A nanobody against an ArsR family transcriptional regulator

Our target was an ArsR family transcriptional regulator, with this sequence: MSPSKLDRYLNILETLVDRPRKTDQIAYKTRMKQPMVKHHLVFLVANDVVEKRSSSNKQVFYAITEKGFAVFKTLRAMKYAQKLRDSLSVIDEASEVASVLLKHNPQGKKR

Here is the starting nanobody, numbered straight along the chain: QVQLVESGGGLVQPGRSLRLSCAASGYSSAFTYAAWYRQAPGKQRELVASINIAGTTTYADSVKGRFTISRDNGKNTVYLQMNSLKPEDTAVYYCNVEYPDYWGQGTQVTVSS

In silico complex, binder last:
């Protein structure tokens, strides 16, 4: 699963945290086309992360499950941790450049 | 078939409290969303309070600080604690769980001296 695929799953689940939604509502909020949303929903339903529900007027809604909410929280935490690592790597790279500049300019990095 | 039963309404004096209950049946698992709405005669139905799977609540400005939405551990019953009731809170109160198109019969709340 690519990083962009993980983002698509997280975005879908995020829309469902507040309430059950129809496919078109999910597509609108995630800025995904409906066939792509349906594709992801098949996987989520098959794994009990999302539940497919039919209303009395035969409209289909999708609702995040308790398992799905636990999965969502875990994946969101992992993504946040990855973003933090990426930011620290950028800071480390800037420090390496500064260190090189200090070798050619002794007034430089002492701190 | 999903069924919703509201209870706990009644006639009370201003400044008193009521606790509304909504029992949902026909679900095989706990619901992930619940809301209370109210409708006074001649007015549109309005959202009063909601709670989602994360436990995040929302409230209409007119009831903030006075009303509290909650649910039990089984997530099959939703409550609305209504404190410091005012005559303008007089309405039929409806619960709505999971699906936007499912409504209970409503429970009347009348606040009058």
């Amino acid at each position: 699963m690519s990083p962009s695929k993980l983002d698509r799953y997280l975005n879908i689940l995020e829309t469902l945290v507040d309430r059950p939604r129809k496919t078109d509502q999910i597509a609108y909020k995630t800025r995904m086309k409906q066939p792509m949303v349906k594709h992801h929903l098949v996987f989520l339903v098959a794994n009990d992360v999302v539940e497919k529900r039919s209303s009395s007027n035969k409209q289909v809604f999708y609702a995040i499950t308790e398992k799905g909410f636990a999965v969502f929280k875990t994946l969101r935490a992992m993504k946040y941790a990855q973003k933090l690592r990426d930011s620290l790597s950028v800071i480390d790279e800037a420090s390496e450049v500064a260190s090189v500049l200090l070798k050619h300019n002794p007034q430089g990095k002492k701190r | 078939q999903v069924q919703l039963v509201e209870s706990g309404g009644g006639l009370v004096q201003p400044g008193r409290s009521l606790r509304l209950s909504c029992a949902a049946s026909g679900y095989s698992s706990a619901f992930t969303y619940a809301a209370w709405y109210r409708q006074a005669p001649g007015k549109q139905r309005e959202l009063v309070a909601s709670i989602n799977i994360a436990g995040t609540t929302t409230y209409a400005d007119s009831v903030k600080g006075r009303f509290t939405i909650s649910r039990d551990n089984g997530k099959n019953t939703v409550y609305l604690q209504m404190n410091s009731l005012k005559p303008e809170d007089t309405a039929v109160y409806y619960c709505n769980v999971e699906y936007p198109d499912y409504w209970g019969q409503g429970t009347q709340v009348t606040v009058s001296s």

The structures and binding outcomes that follow are all computer predictions, not measurements.

We began with A54I, in the binder's CDR2, where Ala54 rested against the target's Phe69. For this mutant, predicted binding was diminished, and we kept the starting design. No reliable bound arrangement emerged, so we can only infer that a larger, branched side chain had too little room beside the aromatic ring.

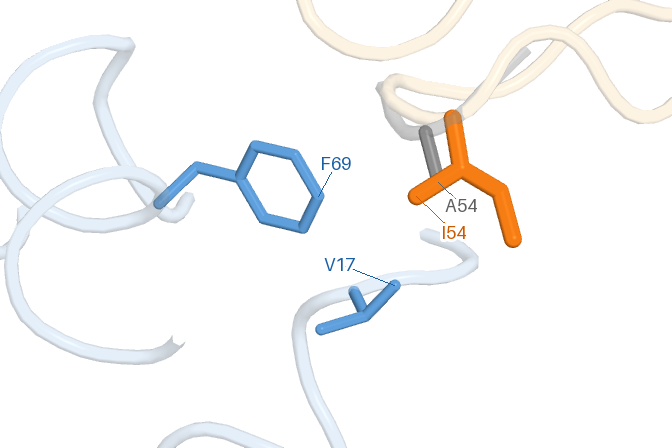
A54I beside target Val17 and Phe69, with the old side chain gray, the new one orange and the target's residues blue. Only one of the repeated predictions is pictured each time, with dashes for its possible hydrogen bonds; the text follows the consensus of the predictions, so the two can differ.

Next door came I53R. The binder's Ile53 lay against a hydrophobic patch formed by the target's Val17, Ile64 and Phe69. The predicted verdict was a severely impaired binder, and we set it aside. The model could not place it with any confidence. A long, charged side chain was probably a poor partner for that nonpolar surface.

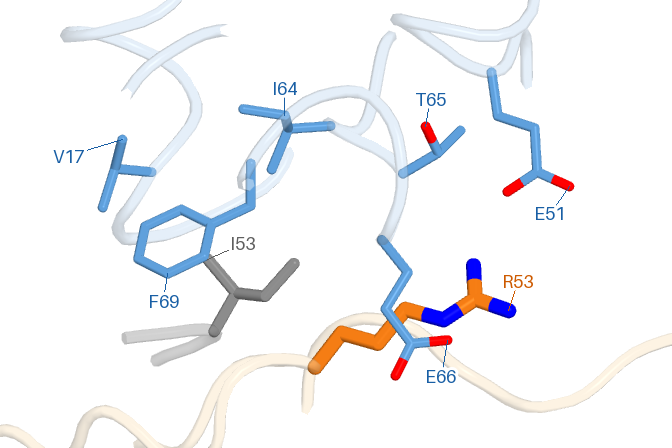
I53R with target Val17, Glu51, Ile64, Thr65, Glu66 and Phe69.

We moved to CDR1 with Y33H, replacing a tyrosine that leaned on the target's Arg19 and Pro20. With this mutation, recognition was predicted to improve, and it became the best design so far. His33 touched only Arg19, but the binder's Thr32 now reached Arg19 and Pro20, and its Ala30 reached Glu66. In CDR3, Glu98 lost its salt bridge to the target's Arg53, and Tyr99 left Ser54 and Ser55. The smaller ring may have let CDR1 settle closer.

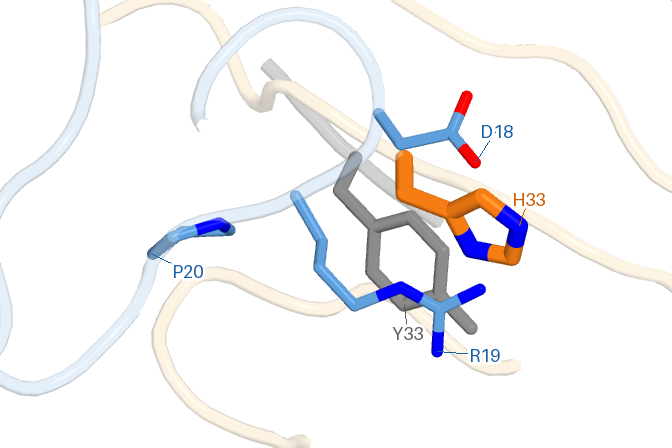
Y33H with target Asp18, Arg19 and Pro20.

On that background came T32N, at the threonine now lying against the target's Arg19 and Pro20. Modelled binding was enhanced, and we carried the mutation forward. Asn32 still touched Pro20 and formed hydrogen bonds to the target's Arg53 and the backbone of Ile64. An amide can both donate and accept hydrogen bonds, which seemed to suit this spot. That apparently outweighed the loss of contact between binder Asn52 and target Val17, and of a hydrogen bond from binder Asn73 to target Glu66.

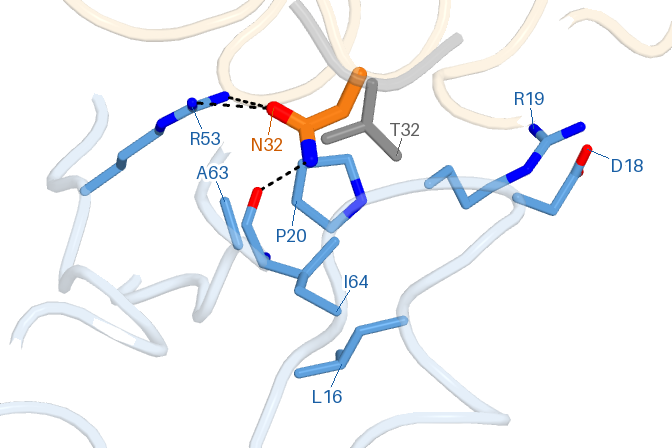
T32N with target Leu16, Asp18, Arg19, Pro20, Arg53, Ala63 and Ile64.

Then we had a pair, A30S/N52S. The binder's Ala30 touched the target's Glu66, while Asn52, in CDR2, sat against Asp18 and hydrogen-bonded to it. This variant was judged a much poorer binder in the prediction and was dropped. It gave no trustworthy complex. Serine may have been too short to hold Asp18, but we cannot divide the blame between the mutations.

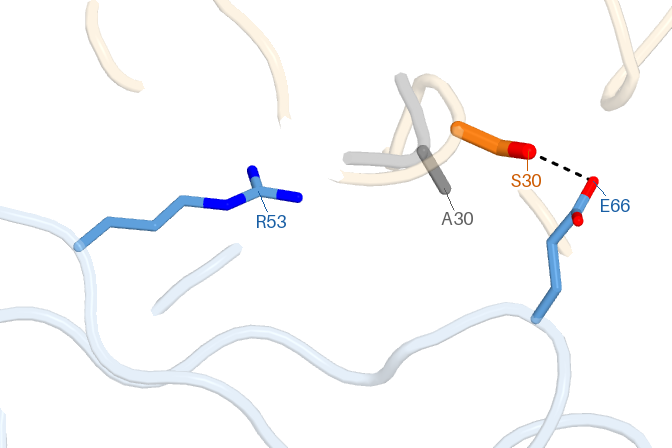
A30S with target Arg53 and Glu66.

A30K/N52Y put larger side chains at the same positions, the alanine by the target's Glu66 and the asparagine bonded to Asp18. Recognition was expected to deteriorate sharply, so the best design so far stood. Again the binding arrangement was uncertain. Lysine near a glutamate sounds attractive, but either bulky newcomer could have crowded the interface.

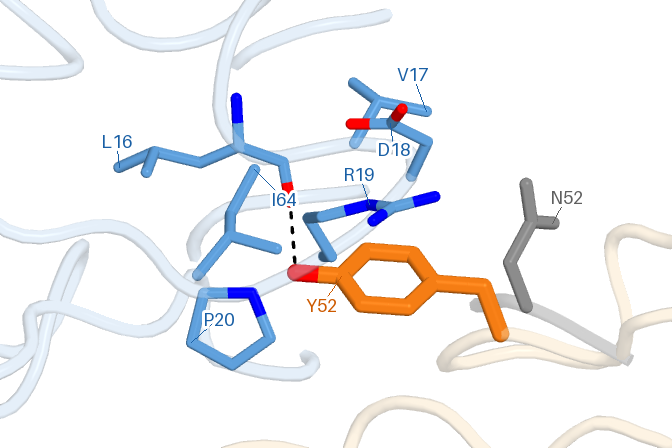
N52Y with target Leu16, Val17, Asp18, Arg19, Pro20 and Ile64.

I53L swapped one isomer for another. By now the binder's Ile53 touched the target's Val17, Ile64, Glu66 and Phe69. Computed binding was diminished, and isoleucine stayed. Leucine kept contact with Phe69 alone. It is just as large and about as hydrophobic, but it branches one carbon farther out, which suggests that this patch was sensitive to shape.

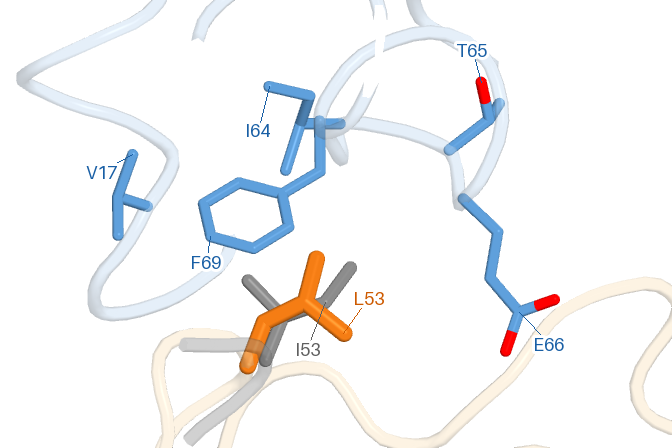
I53L with target Val17, Ile64, Thr65, Glu66 and Phe69.

In A34V/Y99R, the first mutation fell on a CDR1 alanine with no consistent target contact, and the second on a CDR3 tyrosine that only grazed the target's Arg53. The predicted verdict was an improved binder, and both mutations entered the best design so far. Val34 made no regular contact either. Arg99 lay along the target's Arg19, Pro20 and Phe61 and hydrogen-bonded to the backbone of Pro20. Notice that this put its positive charge near the target's Arg19 and Arg21. The packing and hydrogen bond may have outweighed the repulsion, though an indirect benefit from Val34 cannot be excluded.

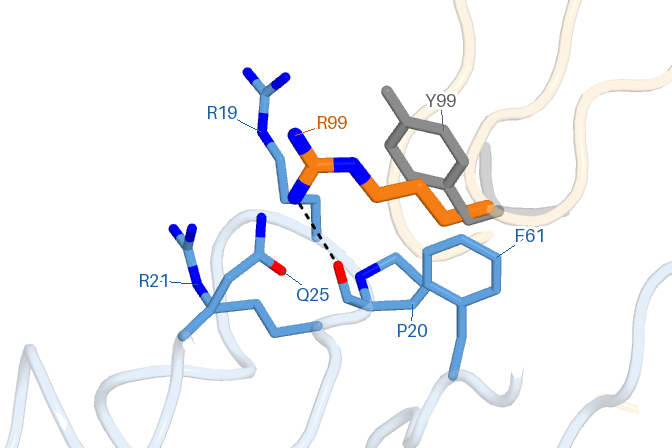
Y99R with target Arg19, Pro20, Arg21, Gln25 and Phe61.

N52R came next, changing only the asparagine that hydrogen-bonded to the target's Asp18. Recognition was predicted to fall steeply, and we kept Asn52. You might expect a salt bridge, but the arginine hardly reached Asp18. The binder's His33 also lost its contact with Arg19 and the hydrogen bond it had by then made to the Asp18 backbone. New hydrogen bonds from binder Ser28 and Ser29 to target Glu51, and from Ser29 to Arg53, did not compensate. Asparagine's particular fit seemed to matter more than an opposite charge.

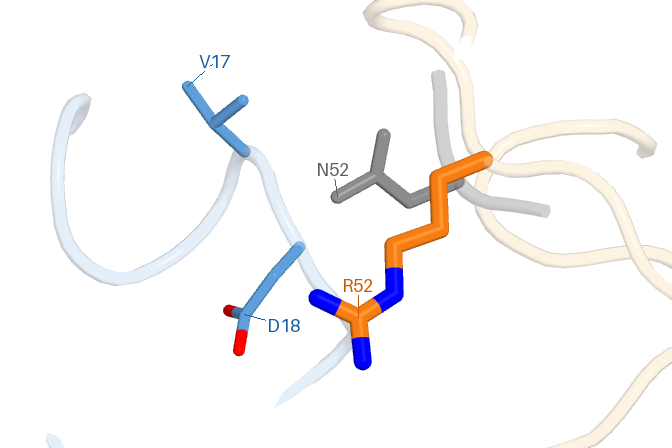
N52R with target Val17 and Asp18.

S29G/A30G removed neighbouring side chains from CDR1. Ser29 hydrogen-bonded to the target's Glu51, while Ala30 touched Glu66 and bonded through its backbone to Arg53. Predicted binding was essentially preserved, and the best design so far was unchanged. The backbone of Gly29 bonded to Glu51 and to the Glu66 backbone, Gly30 kept the bond to Arg53, and the backbone of binder Gly74 bonded to Glu66. His33 lost its bond to the target's Asp18. Main-chain contacts apparently stood in for what was lost.

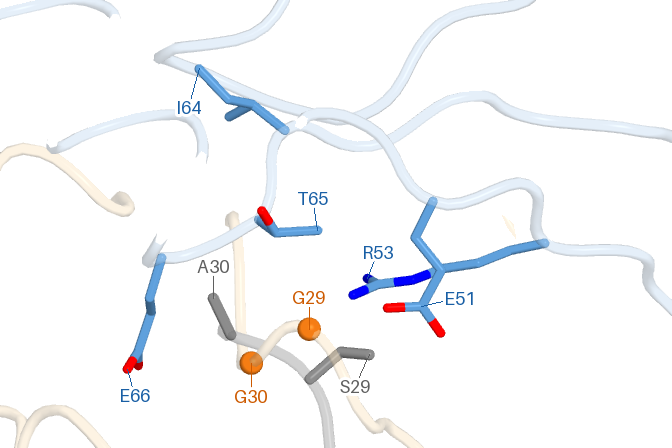
S29G/A30G with target Glu51, Arg53, Ile64, Thr65 and Glu66.

Now consider N32Y/E98D. The binder's Asn32 touched the target's Pro20 and bonded to Arg53 and the Ile64 backbone, while Glu98 by this point formed a salt bridge with Arg19. The model's verdict was a greatly impaired binder, which we discarded. Asp98 kept the salt bridge. Tyr32 pressed against the target's Leu16, Val17, Arg19, Pro20 and Ile64, with hydrogen bonds to the backbones of Leu16, Val17 and Arg19. But the asparagine's bonds were gone, as were the His33 bond to target Asp18 and a salt bridge from the binder's framework Arg71 to target Glu66. The ring may have displaced its neighbours, although Asp98 could share the responsibility.

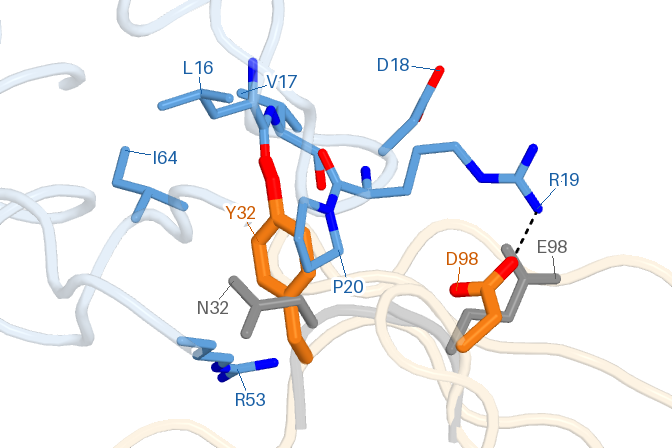
N32Y/E98D with target Leu16, Val17, Asp18, Arg19, Pro20, Arg53 and Ile64.

S29G on its own took away the serine hydroxyl that bonded to the target's Glu51. Recognition was expected to continue much as before, and we stayed with serine. Gly29 merely brushed the target's Glu51 and Arg53, so the hydrogen bond probably contributed little.

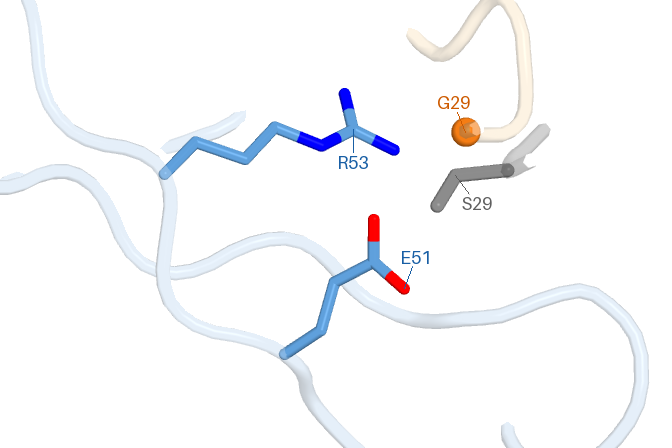
S29G with target Glu51 and Arg53.

H33Y put the original tyrosine back in place of the histidine, which lay on the target's Arg19 and bonded to the Asp18 backbone. Modelled binding was diminished, so histidine remained. Tyr33 still touched Arg19 but lacked the hydrogen bond. Histidine had now been favored in two backgrounds, plausibly because its compact ring, with polar nitrogens, fitted better against this target loop.

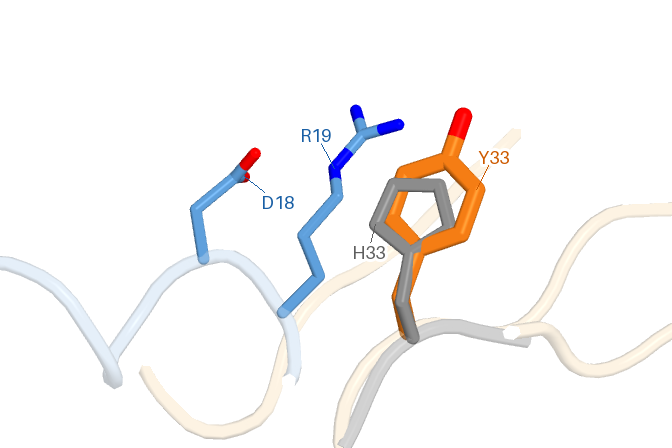
H33Y with target Asp18 and Arg19.

I53L returned, now with Val34 and Arg99 present. The isoleucine still touched the target's Val17, Ile64, Glu66 and Phe69. The predicted verdict was an impaired binder, and we did not keep it. Leucine again reached only Phe69, and the binder also lost the bond from His33 to Asp18 and the salt bridge from Arg71 to Glu66. A poor fit here seemed to unsettle the surrounding contacts.

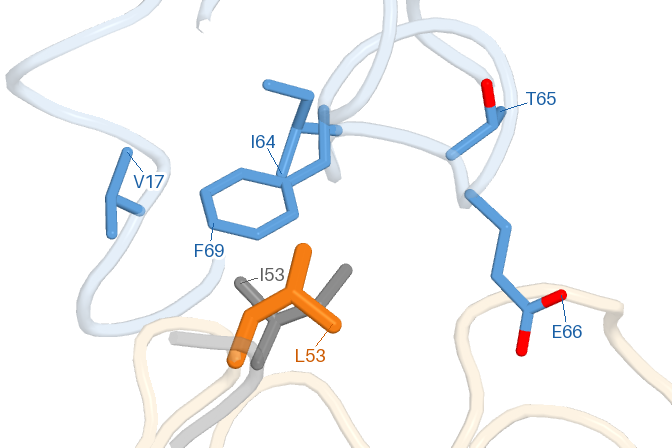
I53L with target Val17, Ile64, Thr65, Glu66 and Phe69.

S29G/F31L changed the serine bonded to the target's Glu51 along with a CDR1 phenylalanine that had no lasting target contact. Recognition was predicted to hold about level, and neither mutation was adopted. Gly29 only skimmed the target's Glu51 and Arg53, and Leu31 made no consistent contact. The salt bridge from binder Arg71 to target Glu66 disappeared, which suggests it was not essential.

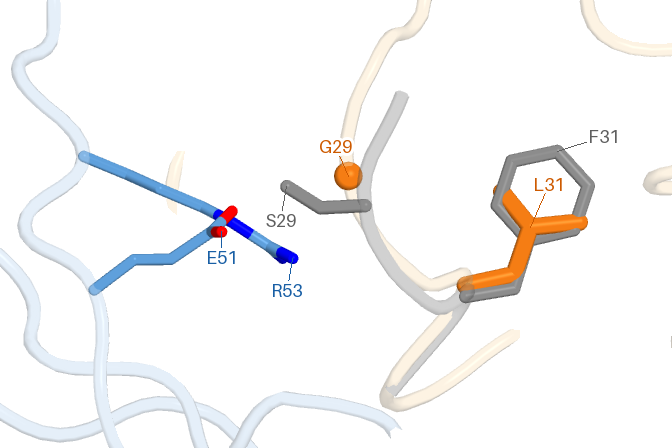
S29G/F31L with target Glu51 and Arg53.

S29G/T57A paired the same serine mutation with one at a CDR2 threonine that did not regularly touch the target. Computed binding was preserved, leaving the best design so far in place. Gly29 again had only a faint contact with the target's Glu51 and Arg53, and Ala57 had no regular partner. Neither original side chain appeared to carry much of the interface.

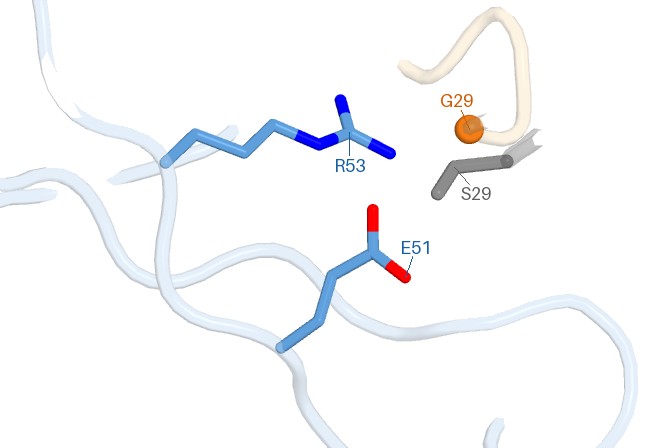
S29G with target Glu51 and Arg53.

N32T restored the starting threonine where asparagine touched the target's Pro20 and bonded to Arg53 and the Ile64 backbone. In the prediction this was a weaker binder, and we retained Asn32. Threonine lay against Arg19 and Pro20 and even kept the bond to Ile64, but it made none to Arg53. Reaching both partners was likely the asparagine's advantage.

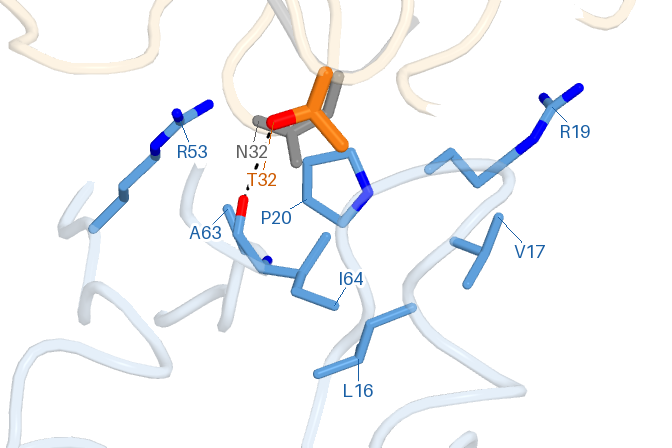
N32T with target Leu16, Val17, Arg19, Pro20, Arg53, Ala63 and Ile64.

N32P replaced that same hydrogen-bonding asparagine with a rigid, nonpolar ring. Recognition was expected to deteriorate, and the mutant was set aside. Pro32 nestled against the target's Pro20, Ala63 and Ile64 but formed neither hydrogen bond, and the binder's Arg71 lost its salt bridge to Glu66. Packing alone did not seem to replace the polar contacts.

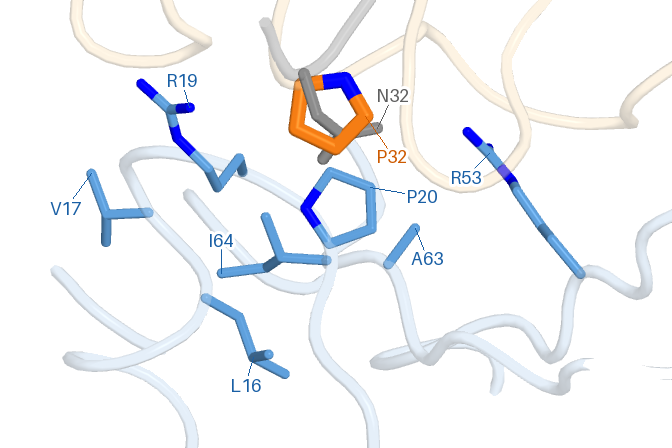
N32P with target Leu16, Val17, Arg19, Pro20, Arg53, Ala63 and Ile64.

S29R/R99K changed the serine bonded to the target's Glu51 and the arginine lying along Arg19, Pro20 and Phe61. Predicted binding was diminished, and we kept neither mutation. Arg29 gained a salt bridge to Glu51. Lys99 still touched Pro20 and Phe61, but lost the Arg19 contact and the bond to the Pro20 backbone, and the binder's Pro100 came away from Phe61. Arginine's flat guanidinium group may have supplied something lysine could not, though the mutations were not tested separately.

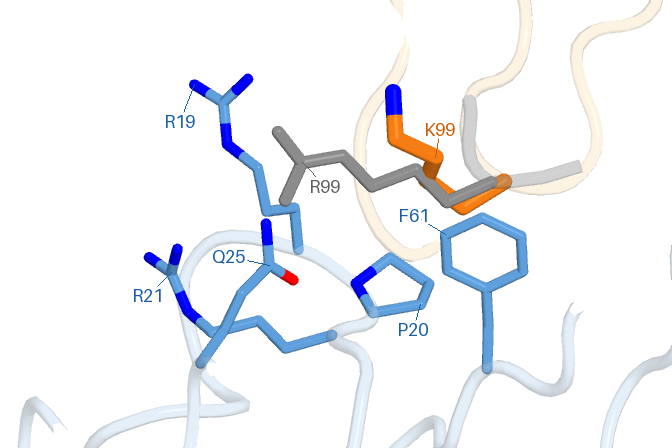
R99K with target Arg19, Pro20, Arg21, Gln25 and Phe61.

The best design overall was therefore T32N/Y33H/A34V/Y99R, predicted to bind far better than the starting nanobody, with a confidently modelled interface. Here is its sequence: QVQLVESGGGLVQPGRSLRLSCAASGYSSAFNHVAWYRQAPGKQRELVASINIAGTTTYADSVKGRFTISRDNGKNTVYLQMNSLKPEDTAVYYCNVERPDYWGQGTQVTVSS

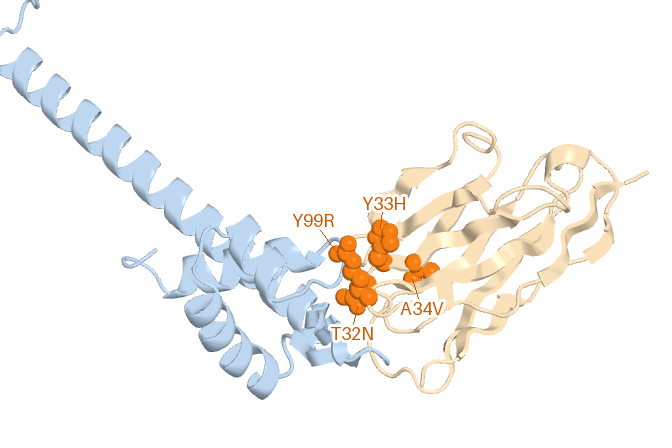
The whole final complex, with the target pale blue, the binder pale orange and the side chains that differ from the start as orange spheres.

So what does this target want? The predictions favored compact polar side chains around its loop from Asp18 to Pro20. On the binder, that meant Asn52 bonding to Asp18, His33 bonding to the Asp18 backbone and resting on Arg19, and Asn32 sitting by Pro20 while linking Arg53 and the Ile64 backbone. For the target's hydrophobic patch of Val17, Ile64 and Phe69, they favored isoleucine at binder position 53, with a small alanine at 54.

In CDR3, the preferred design had Glu98 paired with the target's Arg19, Arg99 lying across Arg19, Pro20 and Phe61, and Pro100 against Arg53, Ser55 and Phe61. The case for Arg99 rests on double mutants, and it arrived together with Val34. The binder's Tyr27 also met the target's Arg53, but was never varied. Binder positions 29, 30, 31 and 57 tolerated the smaller residues tried in the S29G mutants, with no predicted gain.

The predictions argued against extra bulk at binder positions 33 and 54, against leucine or arginine at 53, and against giving up the asparagine at 32 or 52. Offering an opposite charge or adding contacts was no guarantee of better modelled binding. What the predictions favored was a side chain that reached its own partners while leaving its neighbours on theirs.